# Designing a minibinder against a phage integrase SAM-like domain-containing protein

The target is a phage integrase SAM-like domain-containing protein from Alistipes.

Target sequence: MRNTFNVLFYIKKNAPLRNGNVPIMGRITINGERTQFSTRLSVAPEHWDVGMGRVAGRSNAAGRINEQLSNIHYHIERCYNKLFYEQSFVTPMMVKEMYFGANLRQETVLAFFRQHNEEFNRMVGISRSKATYYKYRCVCKHLANYIWDKYDRKDLMFKELNREFLTGFHAYIAKEAGYKKTRSGFT

Starting binder sequence: MNYLKIKELFLSFLSAAVAIVDGDDDDDYDDEDADDDYDEDAEEYRERKLKNATKALKKLLKVLD

Folding the sequences together gives this model.
Amino acid sequence: MRNTFNVLFYIKKNAPLRNGNVPIMGRITINGERTQFSTRLSVAPEHWDVGMGRVAGRSNAAGRINEQLSNIHYHIERCYNKLFYEQSFVTPMMVKEMYFGANLRQETVLAFFRQHNEEFNRMVGISRSKATYYKYRCVCKHLANYIWDKYDRKDLMFKELNREFLTGFHAYIAKEAGYKKTRSGFT
Amino acid sequence: MNYLKIKELFLSFLSAAVAIVDGDDDDDYDDEDADDDYDEDAEEYRERKLKNATKALKKLLKVLD
């Protein structure tokens, strides 16, 4: 056997969310090297089966999470197989970058940022402040307004980001800090 | 193209922008992540935060080419 490839899932017990659940993480191991990633799923820690790397029990909720974990495993394996076919050397980071890069290519910037802000919100009152969460929501509003005002769109794909967009948004947000609220409030 | 890095740098840029937009002395100041240099001019503090956002922007632009 020239190459070993494995994906396993585990929980991060030391990082509980506000609802008491813990994040489910993934780990890619290739030839002894490894990297980690977030599945963006969570589970009550008492429901996790460490030996199986899955949610225990036969509930509909457990089944849905386990199906999602199996889908993640499948798609990461496809990324590994593609890289292995195309290149003579495959690392866990290359697989992670391909898996998340493919998703990110279809992902839009506002949807991504809103998801980040909701993940941040789950840690409010534990390791993050509520005031910081509200600031992220404010920036998200400005970003949405900028995209609408400048590009007549409700969102942008990550592949559409360019120098003009980023420098324009930077100037836009700096101006909003100077005058507070009135100009970008029109919708 | 390195989309994972682009995503990370984009978040870093937006995080720096938080300090600019809500910058009526930054509630994170009390959360230990705040600058404990204290009592510079408010303008000097704001200029530093704007400079940090510009730095994060430059890193992101470098990856985008």
């Amino acid at each position: 056997m020239r190459n070993t490839f494995n994906v396993l899932f585990y929980i991060k017990k030391n990082a509980p969310l506000r609802n008491g659940n813990v994040p489910i993480m993934g780990r890619i191991t290739i030839n002894g090297e490894r990297t980690q990633f977030s599945t963006r799923l969570s589970v009550a820690p008492e429901h996790w089966d460490v030996g199986m790397g899955r949610v225990a029990g036969r509930s509909n909720a457990a089944g849905r999470i386990n199906e999602q974990l199996s889908n993640i495993h499948y798609h990461i394996e496809r990324c590994y197989n593609k890289l292995f076919y195309e290149q003579s050397f495959v690392t866990p980071m290359m697989v992670k970058e391909m898996y998340f890069g493919a998703n990110l290519r279809q992902e839009t910037v506002l949807a991504f940022f809103r998801q980040h802000n909701e993940e941040f919100n789950r840690m409010v009152g534990i390791s993050r402040s509520k005031a910081t969460y509200y600031k992220y929501r404010c920036v998200c509003k400005h970003l949405a307004n900028y995209i609408w005002d400048k590009y007549d769109r409700k969102d942008l794909m990550f592949k559409e980001l360019n120098r003009e967009f980023l420098t324009g948004f930077h100037a836009y947000i700096a101006k909003e800090a100077g005058y507070k609220k009135t100009r970008s409030g029109f919708t | 193209m390195n989309y994972l890095k682009i995503k990370e740098l984009f978040l870093s840029f937006l995080s720096a922008a938080v300090a600019i937009v809500d910058g009526d002395d930054d509630d994170d100041y009390d959360d230990e992540d705040a600058d404990d240099d204290y009592d510079e001019d408010a303008e000097e503090y704001r200029e530093r935060k704007l400079k940090n956002a510009t730095k994060a922007l430059k890193k992101l632009l470098k990856v985008l080419d």

All structures and binding effects described here are predicted by computation, and none is measured in a laboratory.

## G23S

What happens when glycine 23, in a binder loop, becomes serine? Predicted binding is improved over the starting design. The glycine has no stable contact with the target, whereas serine rests against target K135. In the first helix, binder Y3 also picks up target R105 and K159. A small side chain may help by giving the loop some surface to offer, or by limiting its flexibility. This design becomes the reference, the best so far, on which the next changes are made.

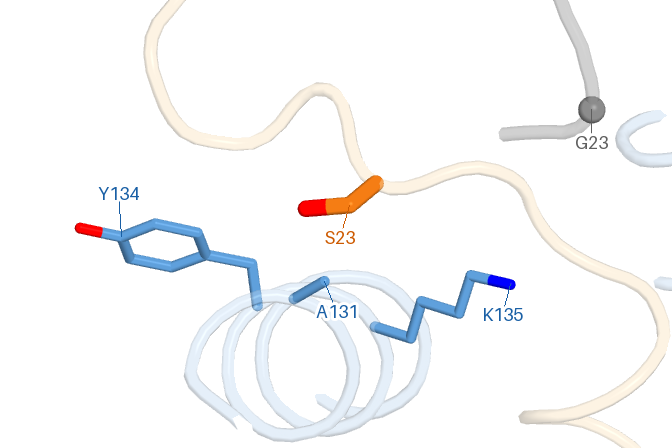
G23S near target A131, Y134 and K135, with the old residue in gray, the new one in orange and target residues in blue. In every panel, a dashed line is a polar contact in that particular model; the discussion ignores those that don't recur across predictions.

## F10Y+L11V

How does the first helix respond to an added hydroxyl at position 10 and a shorter side chain at 11? The result is a large predicted loss. In the reference, binder F10 lies against target V109, F158, L161 and L166, while binder L11 meets target F112, F113 and H116. The variant cannot be placed reliably. Burying a hydroxyl on this mostly nonpolar surface could be costly, as could valine's shorter reach, but the two effects are not separated.

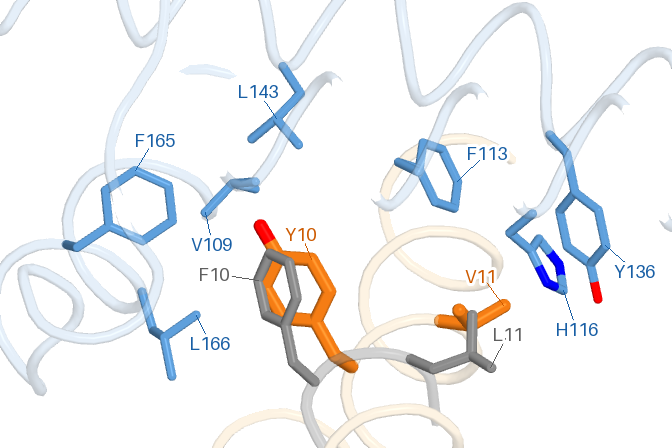
F10Y+L11V, with target residues including V109, F113, H116 and L166.

## L50Y

Does it matter whether position 50, in the third helix, is leucine or tyrosine? Predicted binding is essentially unchanged. Leucine touches target A174, and the larger ring keeps that contact while reaching target H170 as well. An added contact, then, need not bring a predicted gain. The reference keeps its leucine.

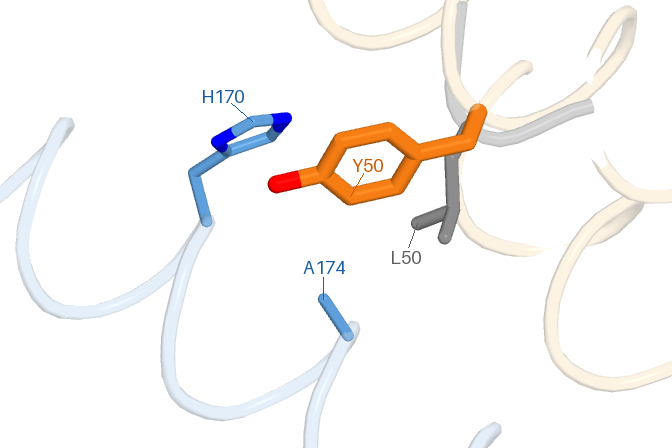
L50Y beside target H170 and A174.

## V21W+L64S

What if loop position 21 grows to tryptophan while position 64, in the third helix, shrinks to serine? The calculation strongly disfavors the pair and finds no dependable binding arrangement. Binder V21 sits among target K135, C138, V139 and I173 in the reference, and binder L64 leans on target N162. Tryptophan may be too bulky for its site and serine gives up nonpolar surface, so either could contribute.

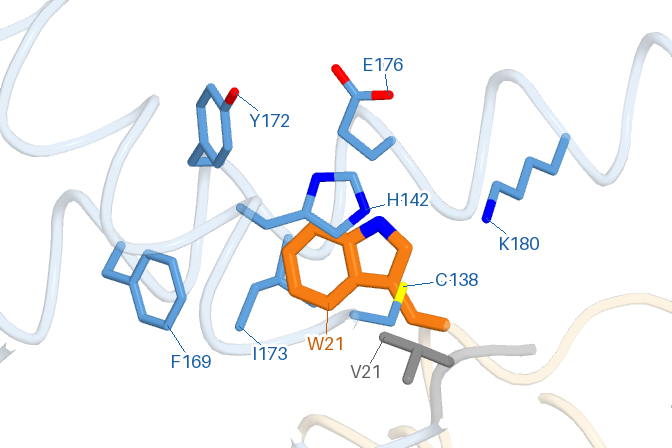
V21W, with target residues including C138, H142, F169 and I173.

## F10D

Can aspartate stand in for the phenylalanine at binder position 10? This change is expected to reduce affinity sharply. The ring's partners, target V109, F158, L161 and L166, are all hydrophobic, and with aspartate the binder's placement becomes uncertain. A carboxylate there would probably have to shed water without finding a compensating partner.

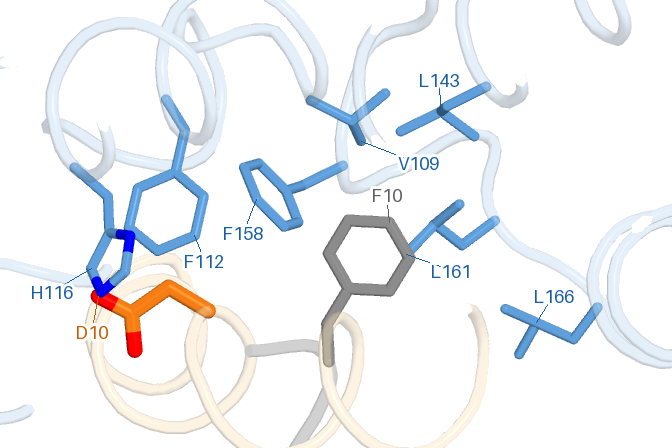
F10D laid onto the reference pose, with target residues including V109, F158, L161 and L166.

## S15Y+D65Y

What do tyrosines do at position 15, in the first helix, and at the binder's C-terminus? Predicted binding is greatly reduced. Binder S15 hydrogen bonds to target Y136; its replacement lies against Y136 and H116 and bonds to H116 instead. Binder D65 forms a salt bridge with target R163; its replacement touches that arginine and bonds to its backbone.

Elsewhere, target V139 loses binder A17 and V21 while gaining binder L14. The new bonds apparently do not repay the lost charge pair and rearranged packing, though neither change can be blamed alone.

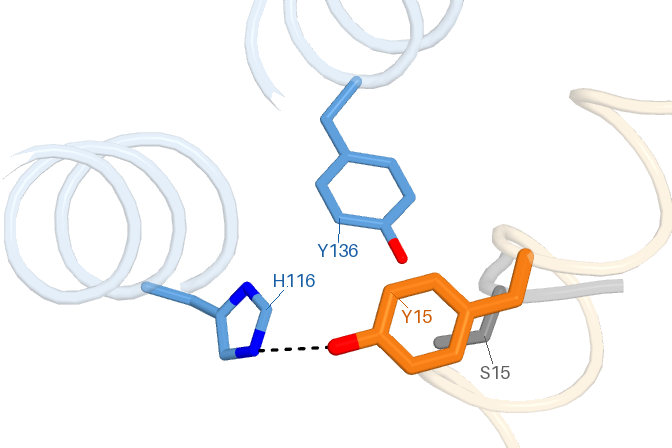
S15Y with target H116 and Y136.

## E47D

Is there any effect from shortening the acidic side chain at position 47 of the third helix? By the score, this design is about level with the reference. Neither glutamate nor aspartate holds a lasting contact with the target, and the charge stays the same, which probably explains the indifference. The change is not carried forward.

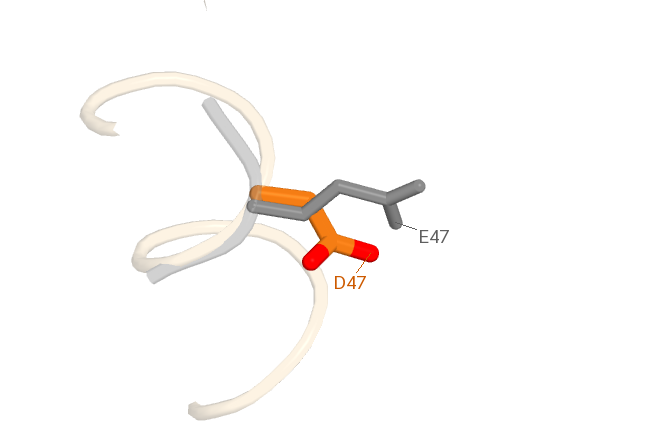
E47D, with no target residue near enough to be drawn.

## N2G+L61D

Suppose binder N2, in the opening loop, becomes glycine and L61, in the third helix, becomes aspartate: what follows? A large predicted loss follows, with no trustworthy model of the complex. In the reference, N2 only grazes target E97, whereas L61 nestles against target R163 and L166. Putting a charge beside L166 is the likelier cause, even with an arginine nearby, but the glycine's effect is not separated from it.

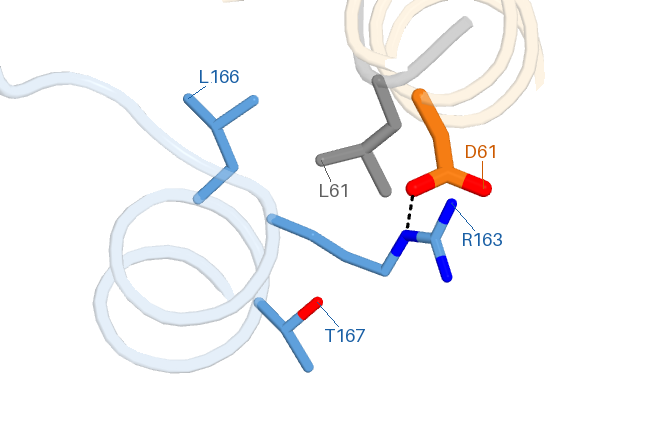
L61D near target R163, L166 and T167.

## F10V+S23Q

How does the binder fare with valine at helix position 10 and glutamine at loop position 23? The calculation has no real preference, so the reference stays. Valine keeps target F158 but no longer reaches V109, L161 or L166. Glutamine trades serine's contact with target K135 for a glancing one with C138. Set beside the aspartate and tyrosine designs, this suggests that nonpolar character matters more at position 10 than an aromatic ring, although the paired changes could be offsetting each other.

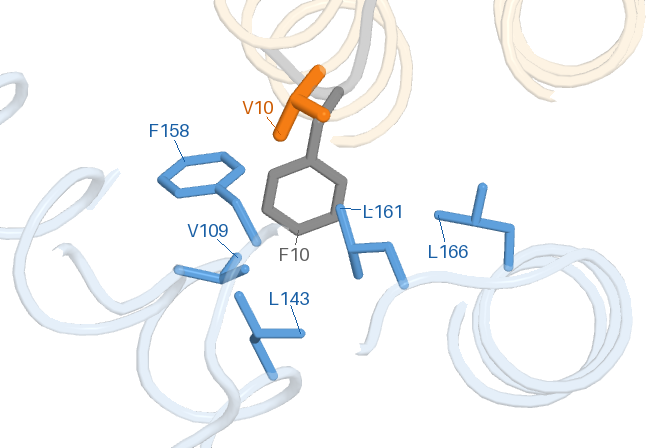
F10V among target V109, L143, F158, L161 and L166.

## E32N+L61Q

What comes of neutral amides at binder loop position 32 and helix position 61? The design is far inferior by the score. Position 32 makes no consistent target contact in either form. Glutamine 61 stays against target R163 and hydrogen bonds to T167, but lets go of L166. The binder shifts, with its A17 leaving target V139 and its V21 reaching target A177. As with aspartate, a polar residue seems a poor substitute for leucine 61, though again it is not tested alone.

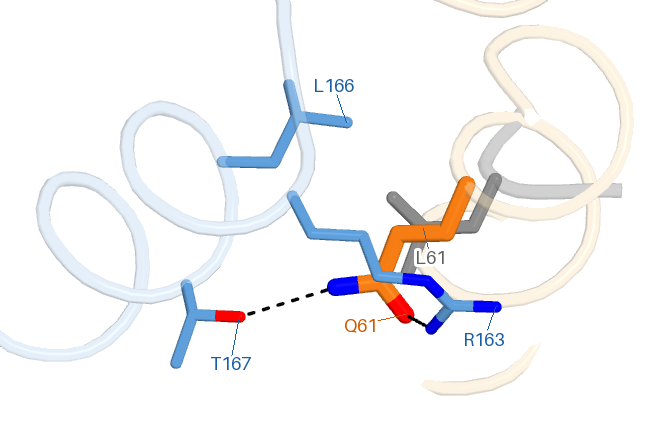
L61Q beside target R163, L166 and T167.

## K7V+L11T

Do valine at 7 and threonine at 11 suit the first helix? Together they are expected to reduce affinity greatly, and no convincing bound position emerges. In the reference, binder K7 lies along target L104, F112 and F158 and forms a salt bridge with E107, despite the like charge of target R40 nearby. Binder L11 covers target F112, F113 and H116. Both replacements are shorter and beta-branched, so lost reach, lost charge and a less stable helix are all plausible causes.

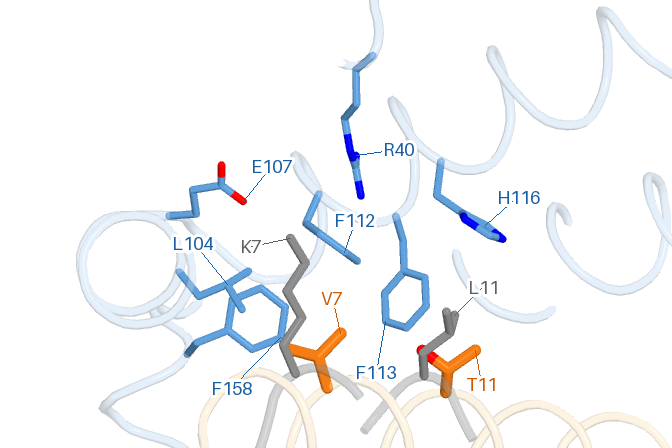
K7V+L11T, with target residues including L104, E107, F112, F113 and H116.

## L14M+A53L

What about methionine at position 14 of the first helix, with leucine at 53 of the third? This pair brings a predicted gain. Methionine keeps leucine's contact with target F113 and exchanges L143 for F169. Leucine 53 settles against target H170, which alanine only brushes.

Binder F13 gains target L166, binder I20 reaches target Y179, and the backbone of binder R46 hydrogen bonds to that tyrosine. Meanwhile, binder F10 releases target L161 and L166. A flexible methionine and a larger nonpolar residue may seat the helices better, but the credit belongs to the pair. Both join G23S in the new reference.

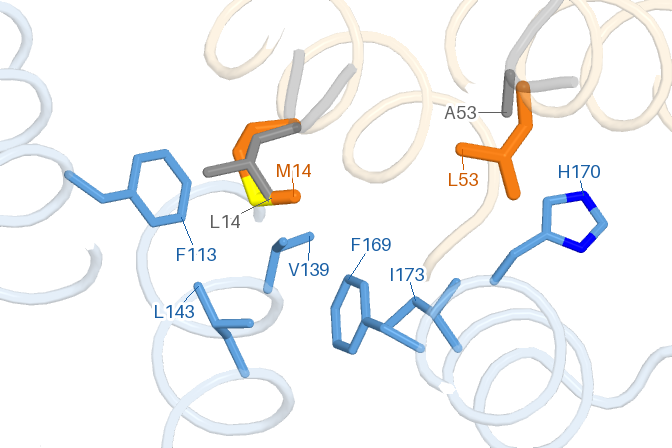
L14M+A53L, with target residues including F113, L143, F169 and H170.

## I20E+L50F

Where do glutamate at 20, in the first helix, and phenylalanine at 50, in the third, take the design? Predicted binding is sharply reduced. Binder I20 fits against target I173, A177 and Y179, whereas glutamate scarcely reaches A177. Position 50 moves from target Y179 to H170 and A174. Since an aromatic ring at 50 is tolerated in an earlier design, suspicion falls mainly on the charge that replaces isoleucine's hydrophobic packing.

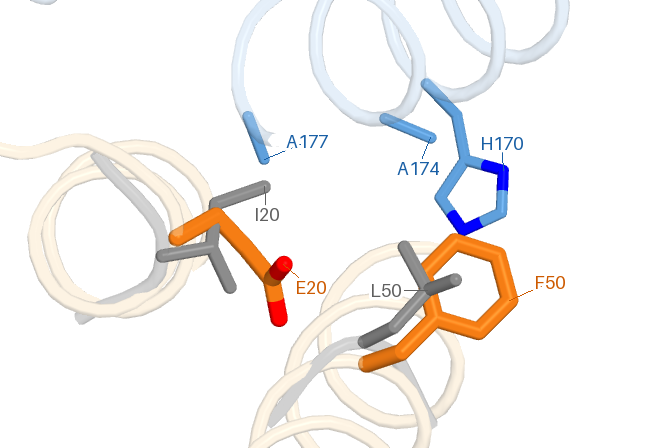
I20E+L50F with target H170, A174 and A177.

## K7F+M14W

How are aromatic rings received at positions 7 and 14 of the first helix? They are strongly disfavored by the calculation. Phenylalanine 7 touches target L104 and F112, but gives up F158 and the salt bridge to E107. Tryptophan 14 keeps target F113 and trades F169 for V139, C140 and L143. Between them, binder F10 and L11 gain other partners but both lose target F112. The missing charge pair, the added bulk or both may be responsible.

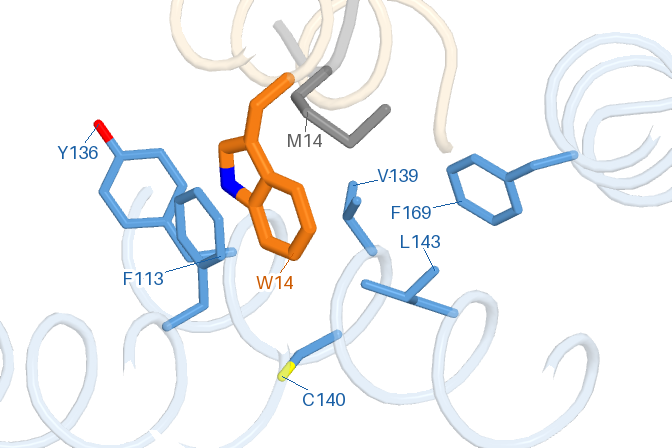
M14W, with target residues including F113, V139, C140 and L143.

## V21Y

What does tyrosine do on its own at binder loop position 21? Predicted binding is reduced. The ring keeps valine's partners, target C138, V139 and I173, and adds packing and a hydrogen bond with H142. However, binder I20 and the backbone of binder R46 lose their hold on target Y179. A large residue here seems to make its local contacts at the expense of neighboring ones.

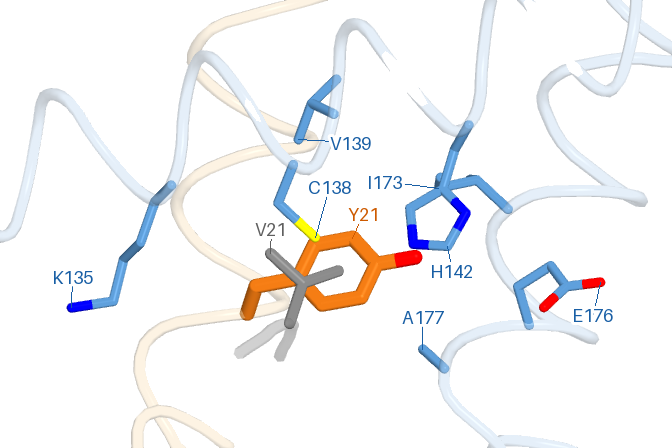
V21Y, with target residues including C138, V139, H142 and I173.

## V18T+V21L

Do threonine at helix position 18 and leucine at loop position 21 make a difference? Predicted binding is about the same, and neither is kept. Threonine, close to valine in shape, preserves the contacts with target K135, Y136 and V139. Leucine retains target V139 and I173 and swaps C138 for A177. Binder S15 loses its hydrogen bond to target Y136 with no evident net cost. These sites appear to accept modest changes.

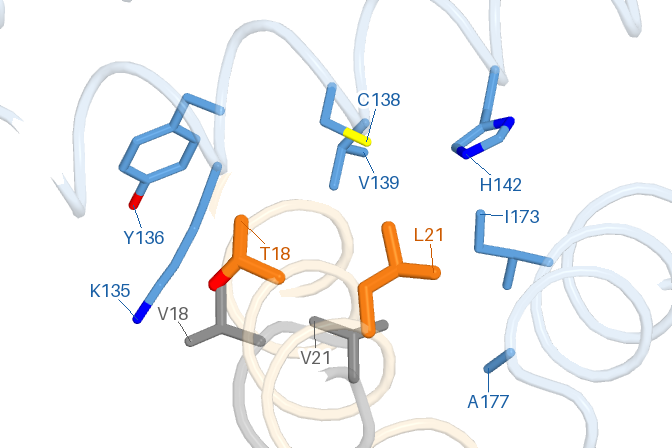
V18T+V21L, with target residues including K135, Y136, V139, I173 and A177.

## L60E

What if leucine 60, in the third helix, becomes glutamate? This single change causes a large predicted loss. Leucine rests on target L166, while glutamate finds no steady partner. The binder moves, and its I20 and R46 come away from target Y179, although its L4 and L50 gain contacts. The leucine probably helps position the whole helix, so its importance extends beyond the residue it touches.

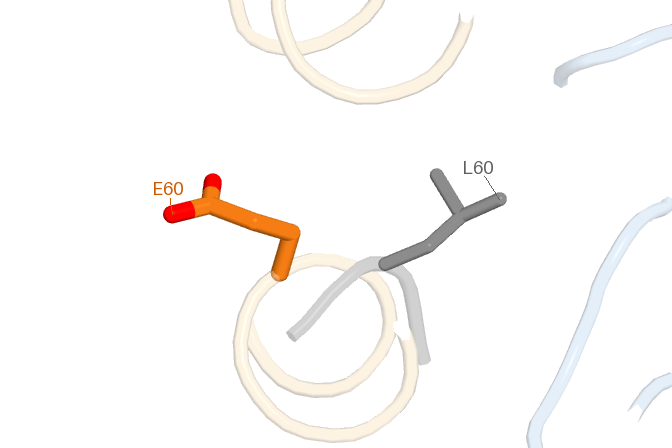
L60E, with no target residue close enough to be shown.

## K7R+L50Y

How does arginine at 7, in the first helix, combine with tyrosine at 50, in the third? The pair is expected to enhance affinity, and it becomes the reference. Arginine preserves the salt bridge to target E107 and the packing with F112 and F158, and adds L104, though it approaches the positive charge of target R40. Tyrosine keeps leucine's contact with target Y179 and adds H170 and A174. Binder L11 also regains target F113.

Both changes extend existing contacts, which may explain the gain. L50Y alone is neutral on an earlier reference, but that different background prevents us from crediting arginine alone.

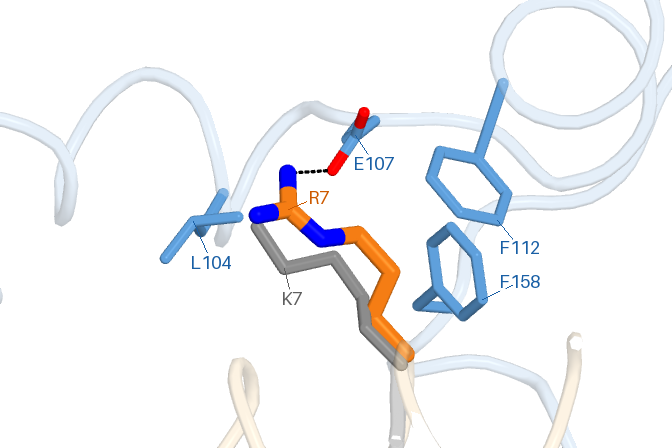
K7R with target L104, E107, F112 and F158.

## K7R+L14M+G23S+L50Y+A53L

The best design overall carries these five changes. It is far superior to the starting design by the score, and its interface is modelled with confidence.

Final binder sequence: MNYLKIRELFLSFMSAAVAIVDSDDDDDYDDEDADDDYDEDAEEYRERKYKNLTKALKKLLKVLD

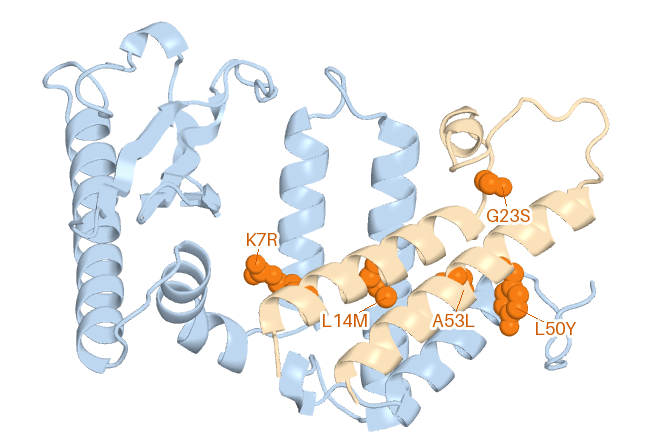
The whole final complex, with the target in pale blue, the binder in pale orange and the side chains that differ from the start as orange spheres.

## What does this target want from a binder?

The predictions favor two helices presenting largely nonpolar faces. On the first, binder F10, L11, F13 and M14 cover the surface around target F112, F113, F158 and F169. Position 10 appears to need a hydrophobic side chain, though not necessarily a ring. Further along, binder I20 supplies nonpolar packing against target I173, A177 and Y179, and position 21 suits valine or leucine. At binder loop position 23, serine is preferred to glycine.

On the third helix, the favored design places binder Y50, L53, T54 and L57 around target H170, with the threonine forming a hydrogen bond. It keeps leucines at binder positions 60 and 61 against target L166. Charges sit where they have partners: a long, positive side chain at binder position 7 pairs with target E107, and binder D65 pairs with target R163.

The calculation most clearly disfavors acidic residues at binder positions 10 and 60, and it also disfavors tyrosine at 21. With less certainty, because the changes come in pairs, it argues against polar residues at 20 and 61, shorter ones at 11, bulky rings at 14 and 15, and removing either salt bridge. New contacts alone do not ensure a predicted gain; the favored changes add packing while leaving the hydrophobic face and its charge pairs largely intact.